Side-chain changes in a minibinder against human RPB4

The starting design was an 87-residue, four-helix minibinder modelled against RPB4, a subunit of human RNA polymerase II. Its second helix lay across the middle of the site, the third and fourth helices gripped patches on either side, and the first made little contact. All structures and binding effects described here were predicted by computation, and none was measured in a lab.

Target sequence: MAAGGSDPRAGDVEEDASQLIFPKEFETAETLLNSEVHMLLEHRKQQNESAEDEQELSEVFMKTLNYTARFSRFKNRETIASVRSLLLQKKLHKFELACLANLCPETAEESKALIPSLEGRFEDEELQQILDDIQTKRSFQY

Starting binder: GSSSSAKAAKRAFALRLLKASFVPYLLAQVYEADDEGDGEAEASLDSILEDFFDAVDALDDPDADVEAVEEKGKEIKAKFFRFMKRR

Modelled complex:
Amino acid sequence: MAAGGSDPRAGDVEEDASQLIFPKEFETAETLLNSEVHMLLEHRKQQNESAEDEQELSEVFMKTLNYTARFSRFKNRETIASVRSLLLQKKLHKFELACLANLCPETAEESKALIPSLEGRFEDEELQQILDDIQTKRSFQY
Amino acid sequence: GSSSSAKAAKRAFALRLLKASFVPYLLAQVYEADDEGDGEAEASLDSILEDFFDAVDALDDPDADVEAVEEKGKEIKAKFFRFMKRR
Repeated sequence: MAAGGSDPRAGDVEEDASQLIFPKEFETAETLLNSEVHMLLEHRKQQNESAEDEQELSEVFMKTLNYTARFSRFKNRETIASVRSLLLQKKLHKFELACLANLCPETAEESKALIPSLEGRFEDEELQQILDDIQTKRSFQY
Repeated sequence: GSSSSAKAAKRAFALRLLKASFVPYLLAQVYEADDEGDGEAEASLDSILEDFFDAVDALDDPDADVEAVEEKGKEIKAKFFRFMKRR
């Protein structure tokens, strides 16, 4: 099959998200949406405050909480689950799924510019319908 | 003031920075480090995150040099890949 070290496509040395080539350490790593991280860290912050044993929250914790609050696209777990369920029915890599849900592109053209690995894998009309479905779920929040 | 084209370009750049191949993985690592109480992992991530959040905040500056911020994103990615290899 592969000619070993002479194959220029050795994935553990190079990374190219446009081709879904990631370091091998990423194969078992989780991906999380901004909205998911925000909700998890907010819960942890509230638990820490309730414990009265005031553990100082780390700088990385607070910076991440603020960033995810700014860029969160979904306000509740039901919407997040609905979007993940929709996207899991499509042939998407976990990186592509997370990018679509985090970025919520408005058009198929925008999505392919932002996530080049999508090019050629969906008809534009199908991709546009996926994006419209995400926007519909977003507009029904609160 | 009413430059909708400039606003769209700023959004597109922010989205490209978020497309950096590592961001969804980076956020998962932050949660895991916090969940496990791993102070060494948190300290390593702090430097990476500080640079990342500064680059994102630069997008609020209408005079920002977008290409310079994108090059910074490549440096941040390299730091994160080294973090992942050590874990």

On binder helix 2, P24, Y25 and A28 gathered around target T31, with Y25 also reaching target F22, F26 and F95. Helix 3 followed target V60, T64 and Y67, while helix 4 covered target F26. Every mutation below was in the binder, and each step was made on the running best.

The first step, P24F/E50L/F81L, was predicted to make the design bind far worse. On helix 2, F24 added target L32 and F95 to the proline's contacts. L50 on helix 3 reached target E59, V60 and K63, while L81 on helix 4 lost target F26. The binder shifted, and its Y25 left target T31 and K94. The larger ring at 24 may have displaced its neighbours, but no mutation was isolated.

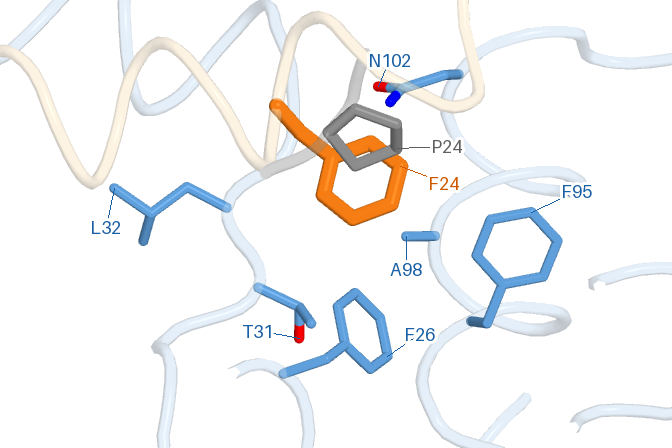
P24F near target T31, L32, F95 and A98, with the old side chain gray, the new one orange and target residues blue. Each close-up shows one of several predicted models, with close polar atoms joined by dashes; a bond that most other predictions lack is treated as absent in the text.

For D60E/F81L, predicted affinity was lower than the start's. E60 on helix 3 kept the salt bridge to target R70, but L81 again lost target F26. The binder moved, taking its P24 off target T31 and A98. That rearrangement seemed a likelier cause than any change in charge pairing.

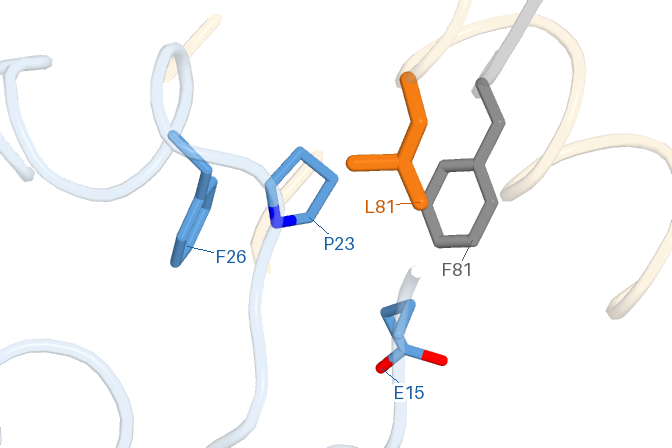
F81L beside target E15, P23 and F26.

If I had to sum up the prediction for A28N/E50Q in a word, it would be worse. On helix 2, asparagine replaced alanine's packing against target E30 and L32 with hydrogen bonds to their backbone, while Q50 only grazed the target. Binder P24 and Y25 both lost target T31, so the new bonds may not have repaid the disturbed packing.

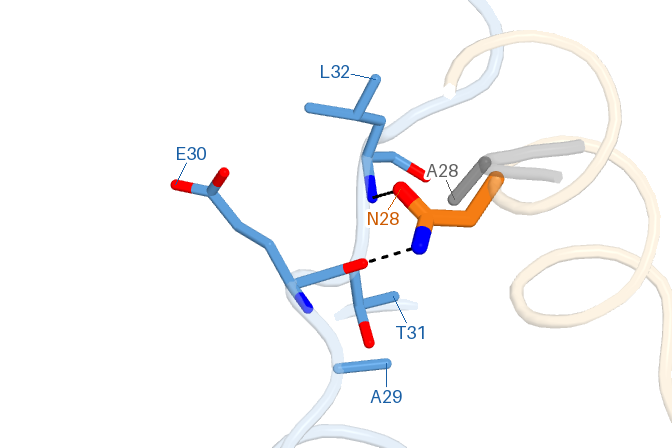
A28N among target A29, E30, T31 and L32.

E42D/D46Y/M84F made modelled binding far worse. On helix 3, position 42 had no stable contact either way, and Y46 met target V60 as the aspartate had. On helix 4, M84 had rested on target F26, whereas F84 merely brushed target E25 and A29. The binder shifted, possibly because a rigid ring fitted less readily than flexible methionine.

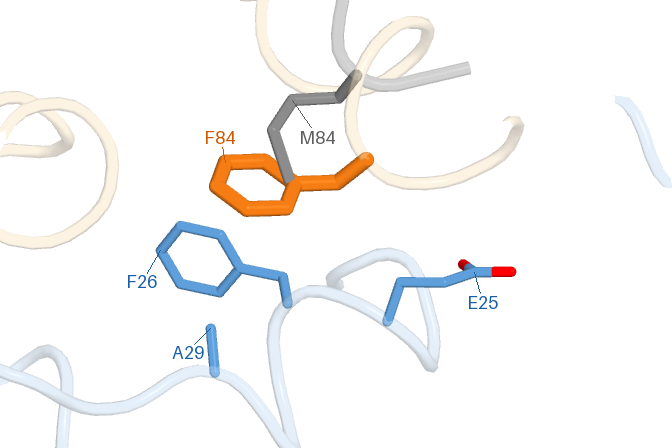
M84F near target E25, F26 and A29.

Computed affinity for Y31Q/L45W/M84K was far lower, leaving the start as the running best. Binder Y31 had touched target L32, L40 and R44, M84 had covered target F26, and L45 had no lasting contact. The variant could not be placed reliably, so a penalty for putting polar groups on hydrophobic patches was only a guess.

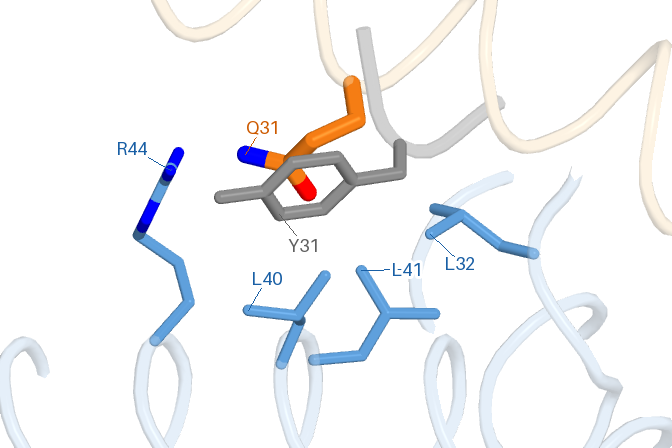
Y31Q with target L32, L40, L41 and R44.

In a word, the prediction for L17K was better, and it became the running best. The helix 1 leucine had made no consistent contact, and lysine only skimmed target A113, L114 and P116. A charged side chain may have suited this edge of the interface, but such light contacts did not really explain the gain.

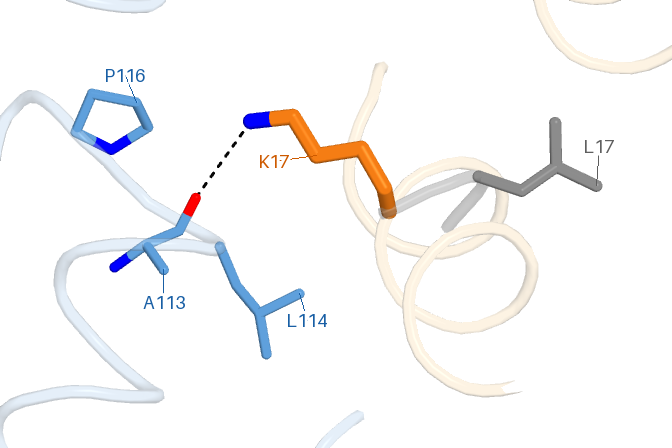
L17K beside target A113, L114 and P116.

D46Y/F52Y/F80I left predicted binding about the same and was not kept. Y46 stayed on target V60, and Y52 on helix 3 added a hydrogen bond to target Y67. On helix 4, I80 lost target F26, while the binder's own F22 picked up target F22, F26 and F95. Gains and losses may have cancelled.

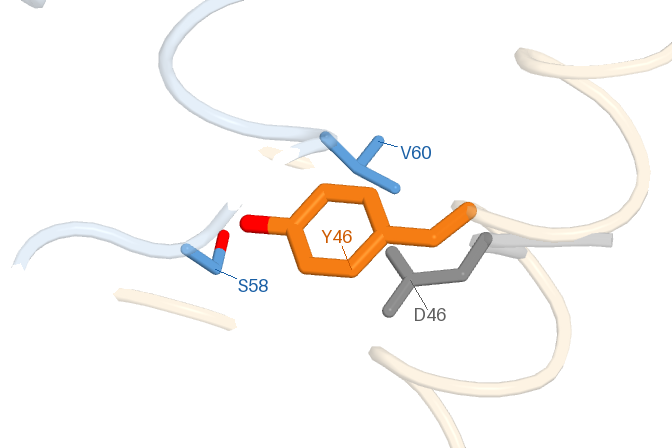
D46Y next to target S58 and V60.

Against the running best, K19F/Y25I/K85R had lower predicted affinity. F19 on helix 1 kept target Y67 and L103, and R85 on helix 4 formed salt bridges with target E14 and E15 in place of D12. I25 held only target F26 and T31, giving up target F22, A29, K94 and F95. I suspected that isoleucine was too short to span this aromatic patch, though it was never tested alone.

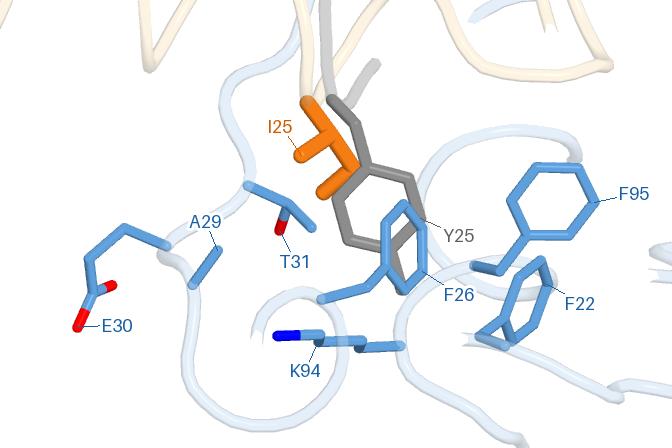
Y25I among target F22, F26, T31, K94 and F95.

The short verdict on L15M was worse predicted binding. On helix 1, leucine had packed against target F71, whereas methionine just grazed target R70. The branched side chain probably fitted that ring more snugly.

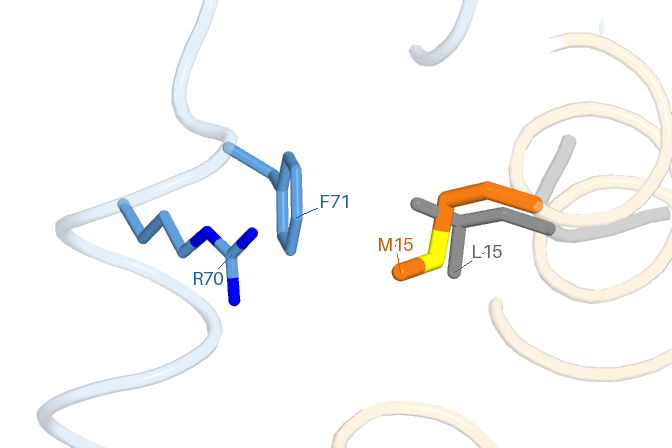
L15M near target R70 and F71.

V30Y/D34L was predicted to make the design bind far better, and it became the running best. On helix 2, V30 had touched only target T64. Y30 also reached target V60 and hydrogen bonded to the backbone of target F61. L34 gave up a salt bridge to target R44 but packed against R44 and F61, with a backbone hydrogen bond to that arginine. Together they apparently covered nonpolar surface that valine and aspartate had left unused.

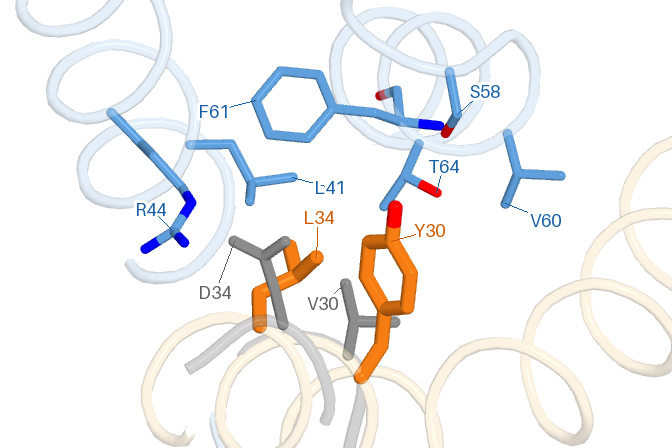
V30Y/D34L with target R44, V60, F61 and T64.

Expected affinity for F81N was similar, and the mutation was set aside. Asparagine traded packing on target E15, P23 and F26 for a hydrogen bond to target E15. The ring therefore looked dispensable in this background, which cautioned against blaming the earlier F81L results simply on its loss.

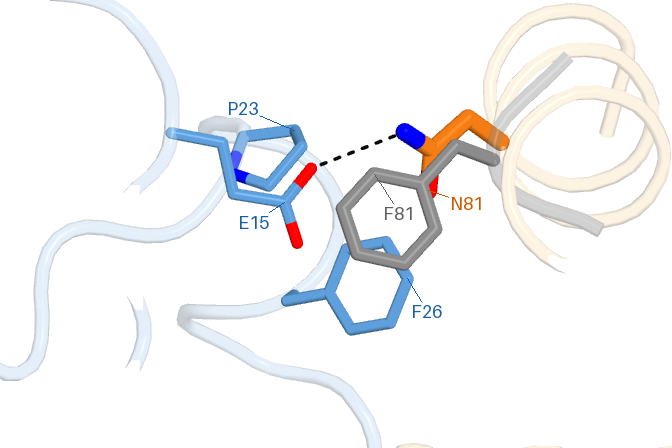
F81N beside target E15, P23 and F26.

I would call the prediction for D35Y/F80I neutral, and neither mutation was carried forward. Tyrosine at 35 on helix 2 hardly reached target R44, much like the aspartate in this background. I80 again lost target F26 as binder F22 gained contacts, which suggested some compensation.

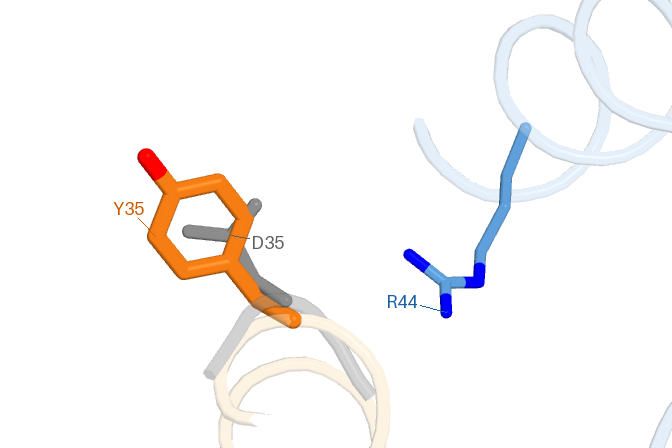
D35Y next to target R44.

K19Q/A20S/Y31V made modelled binding slightly better and gave a new running best. Q19 hydrogen bonded to target Y67 and removed a positive charge from beside target R73. Where A20 on helix 1 had made only glancing contacts, serine packed against target C99 and hydrogen bonded to the backbone of target L114. V31 exchanged target L40 for L32 and V37. Less repulsion and the added hydrogen bonds were plausible contributors.

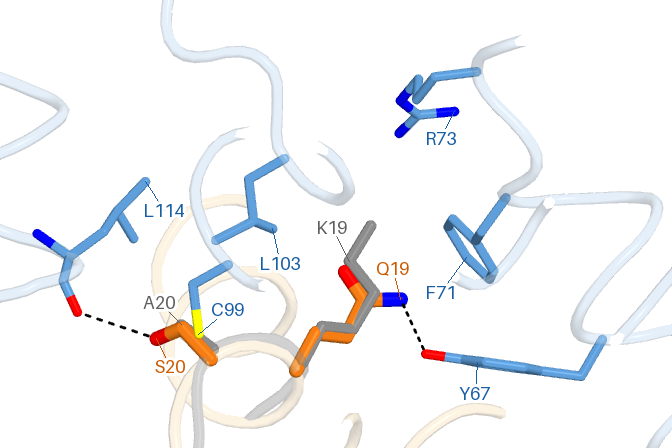
K19Q/A20S among target Y67, R73, C99 and L114.

Q19M/A43E/A64V came out similar in computed affinity and was not kept. M19 lost the hydrogen bond to target Y67 but lay against target F71 and L103, perhaps an even trade. Binder positions 43, on helix 3, and 64, in a loop, had no regular target partner before or after.

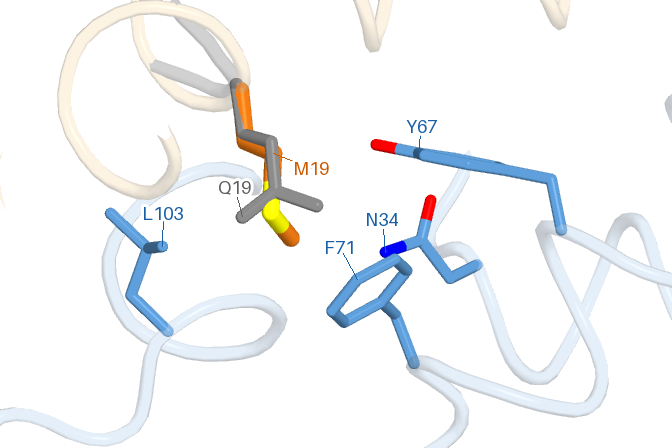
Q19M near target Y67, F71 and L103.

For S20W, the prediction in a word was worse. Tryptophan kept the hydrogen bond to the backbone of target L114 and touched much more of the target, including F95, L103 and P116. However, binder K17 lost its hydrogen bonds to the backbone of target A113 and L114, and binder Y25 lost target F22. The bulky ring may have pushed its neighbours out of place.

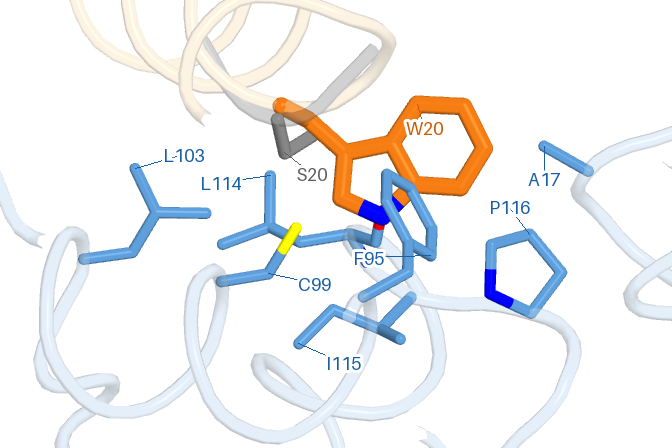
S20W among target F95, C99, L103, L114 and P116.

V31Y made no real difference to predicted binding, so valine stayed. The restored tyrosine returned to target L40 and left target L32 and V37, while binder D35 lost its salt bridge to target R44. This reversal suggested that the earlier slight gain had come from K19Q, A20S or both.

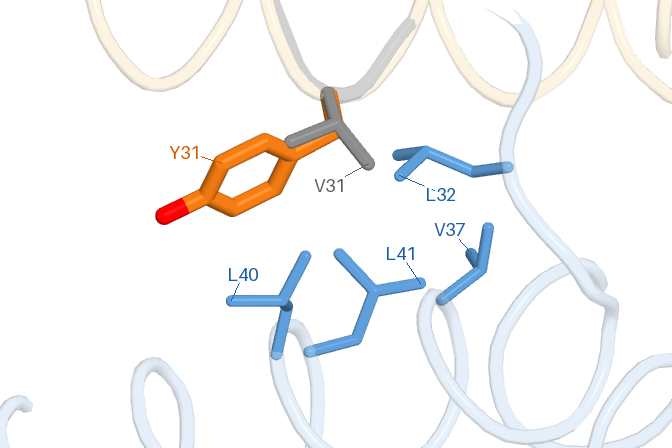
V31Y with target L32, V37, L40 and L41.

Predicted affinity for M84L/K85R was similar, and the running best stood. L84 preserved the packing on target F26, as another aliphatic side chain might be expected to. R85 moved the salt bridge from target E14 to E25, keeping a positive charge against this acidic edge.

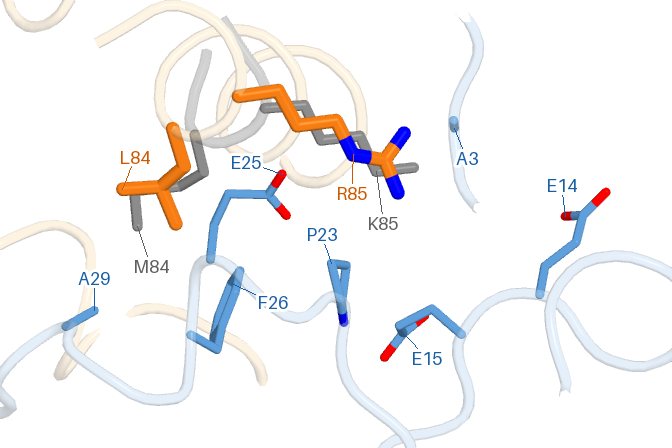
M84L/K85R near target E14, P23, E25 and F26.

The best design overall carried L17K/K19Q/A20S/V30Y/Y31V/D34L. It had a confidently modelled interface and was predicted to bind far better than the start.

Final binder: GSSSSAKAAKRAFALRKLQSSFVPYLLAQYVEALDEGDGEAEASLDSILEDFFDAVDALDDPDADVEAVEEKGKEIKAKFFRFMKRR

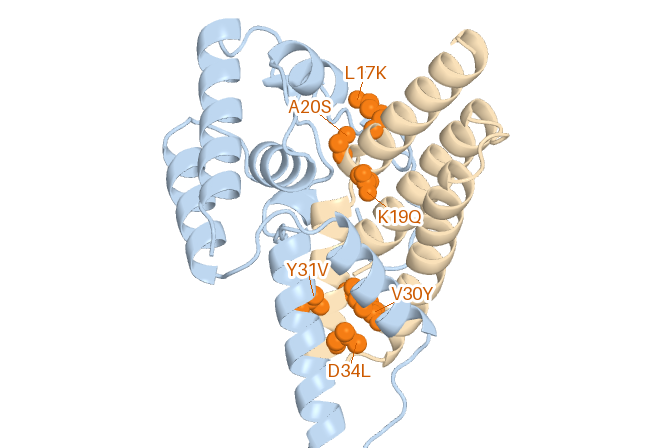
The whole final complex, with the target pale blue, the binder pale orange and side chains that differ from the start as orange spheres.

The predictions favored an interface carried by binder helix 2, above all tyrosine at 30 paired with leucine at 34 against target R44, V60, F61 and T64. They also favored keeping compact P24 and A28 and aromatic Y25 around target T31, although that evidence came from combined mutations. Position 31 accepted valine or tyrosine. On helix 1, they favored leucine at 15, lysine at 17, a small residue at 20 and, more tentatively, uncharged glutamine or methionine at 19. Helix 4 tolerated losing the ring at 80 or 81, and took methionine or leucine at 84. The changes to avoid were tryptophan at 20, methionine at 15 and, less certainly, extra bulk at 24 or 28, isoleucine at 25, and an aromatic or charged residue at 84. Extra contacts at one position tended not to improve predicted binding when they unsettled the central helix.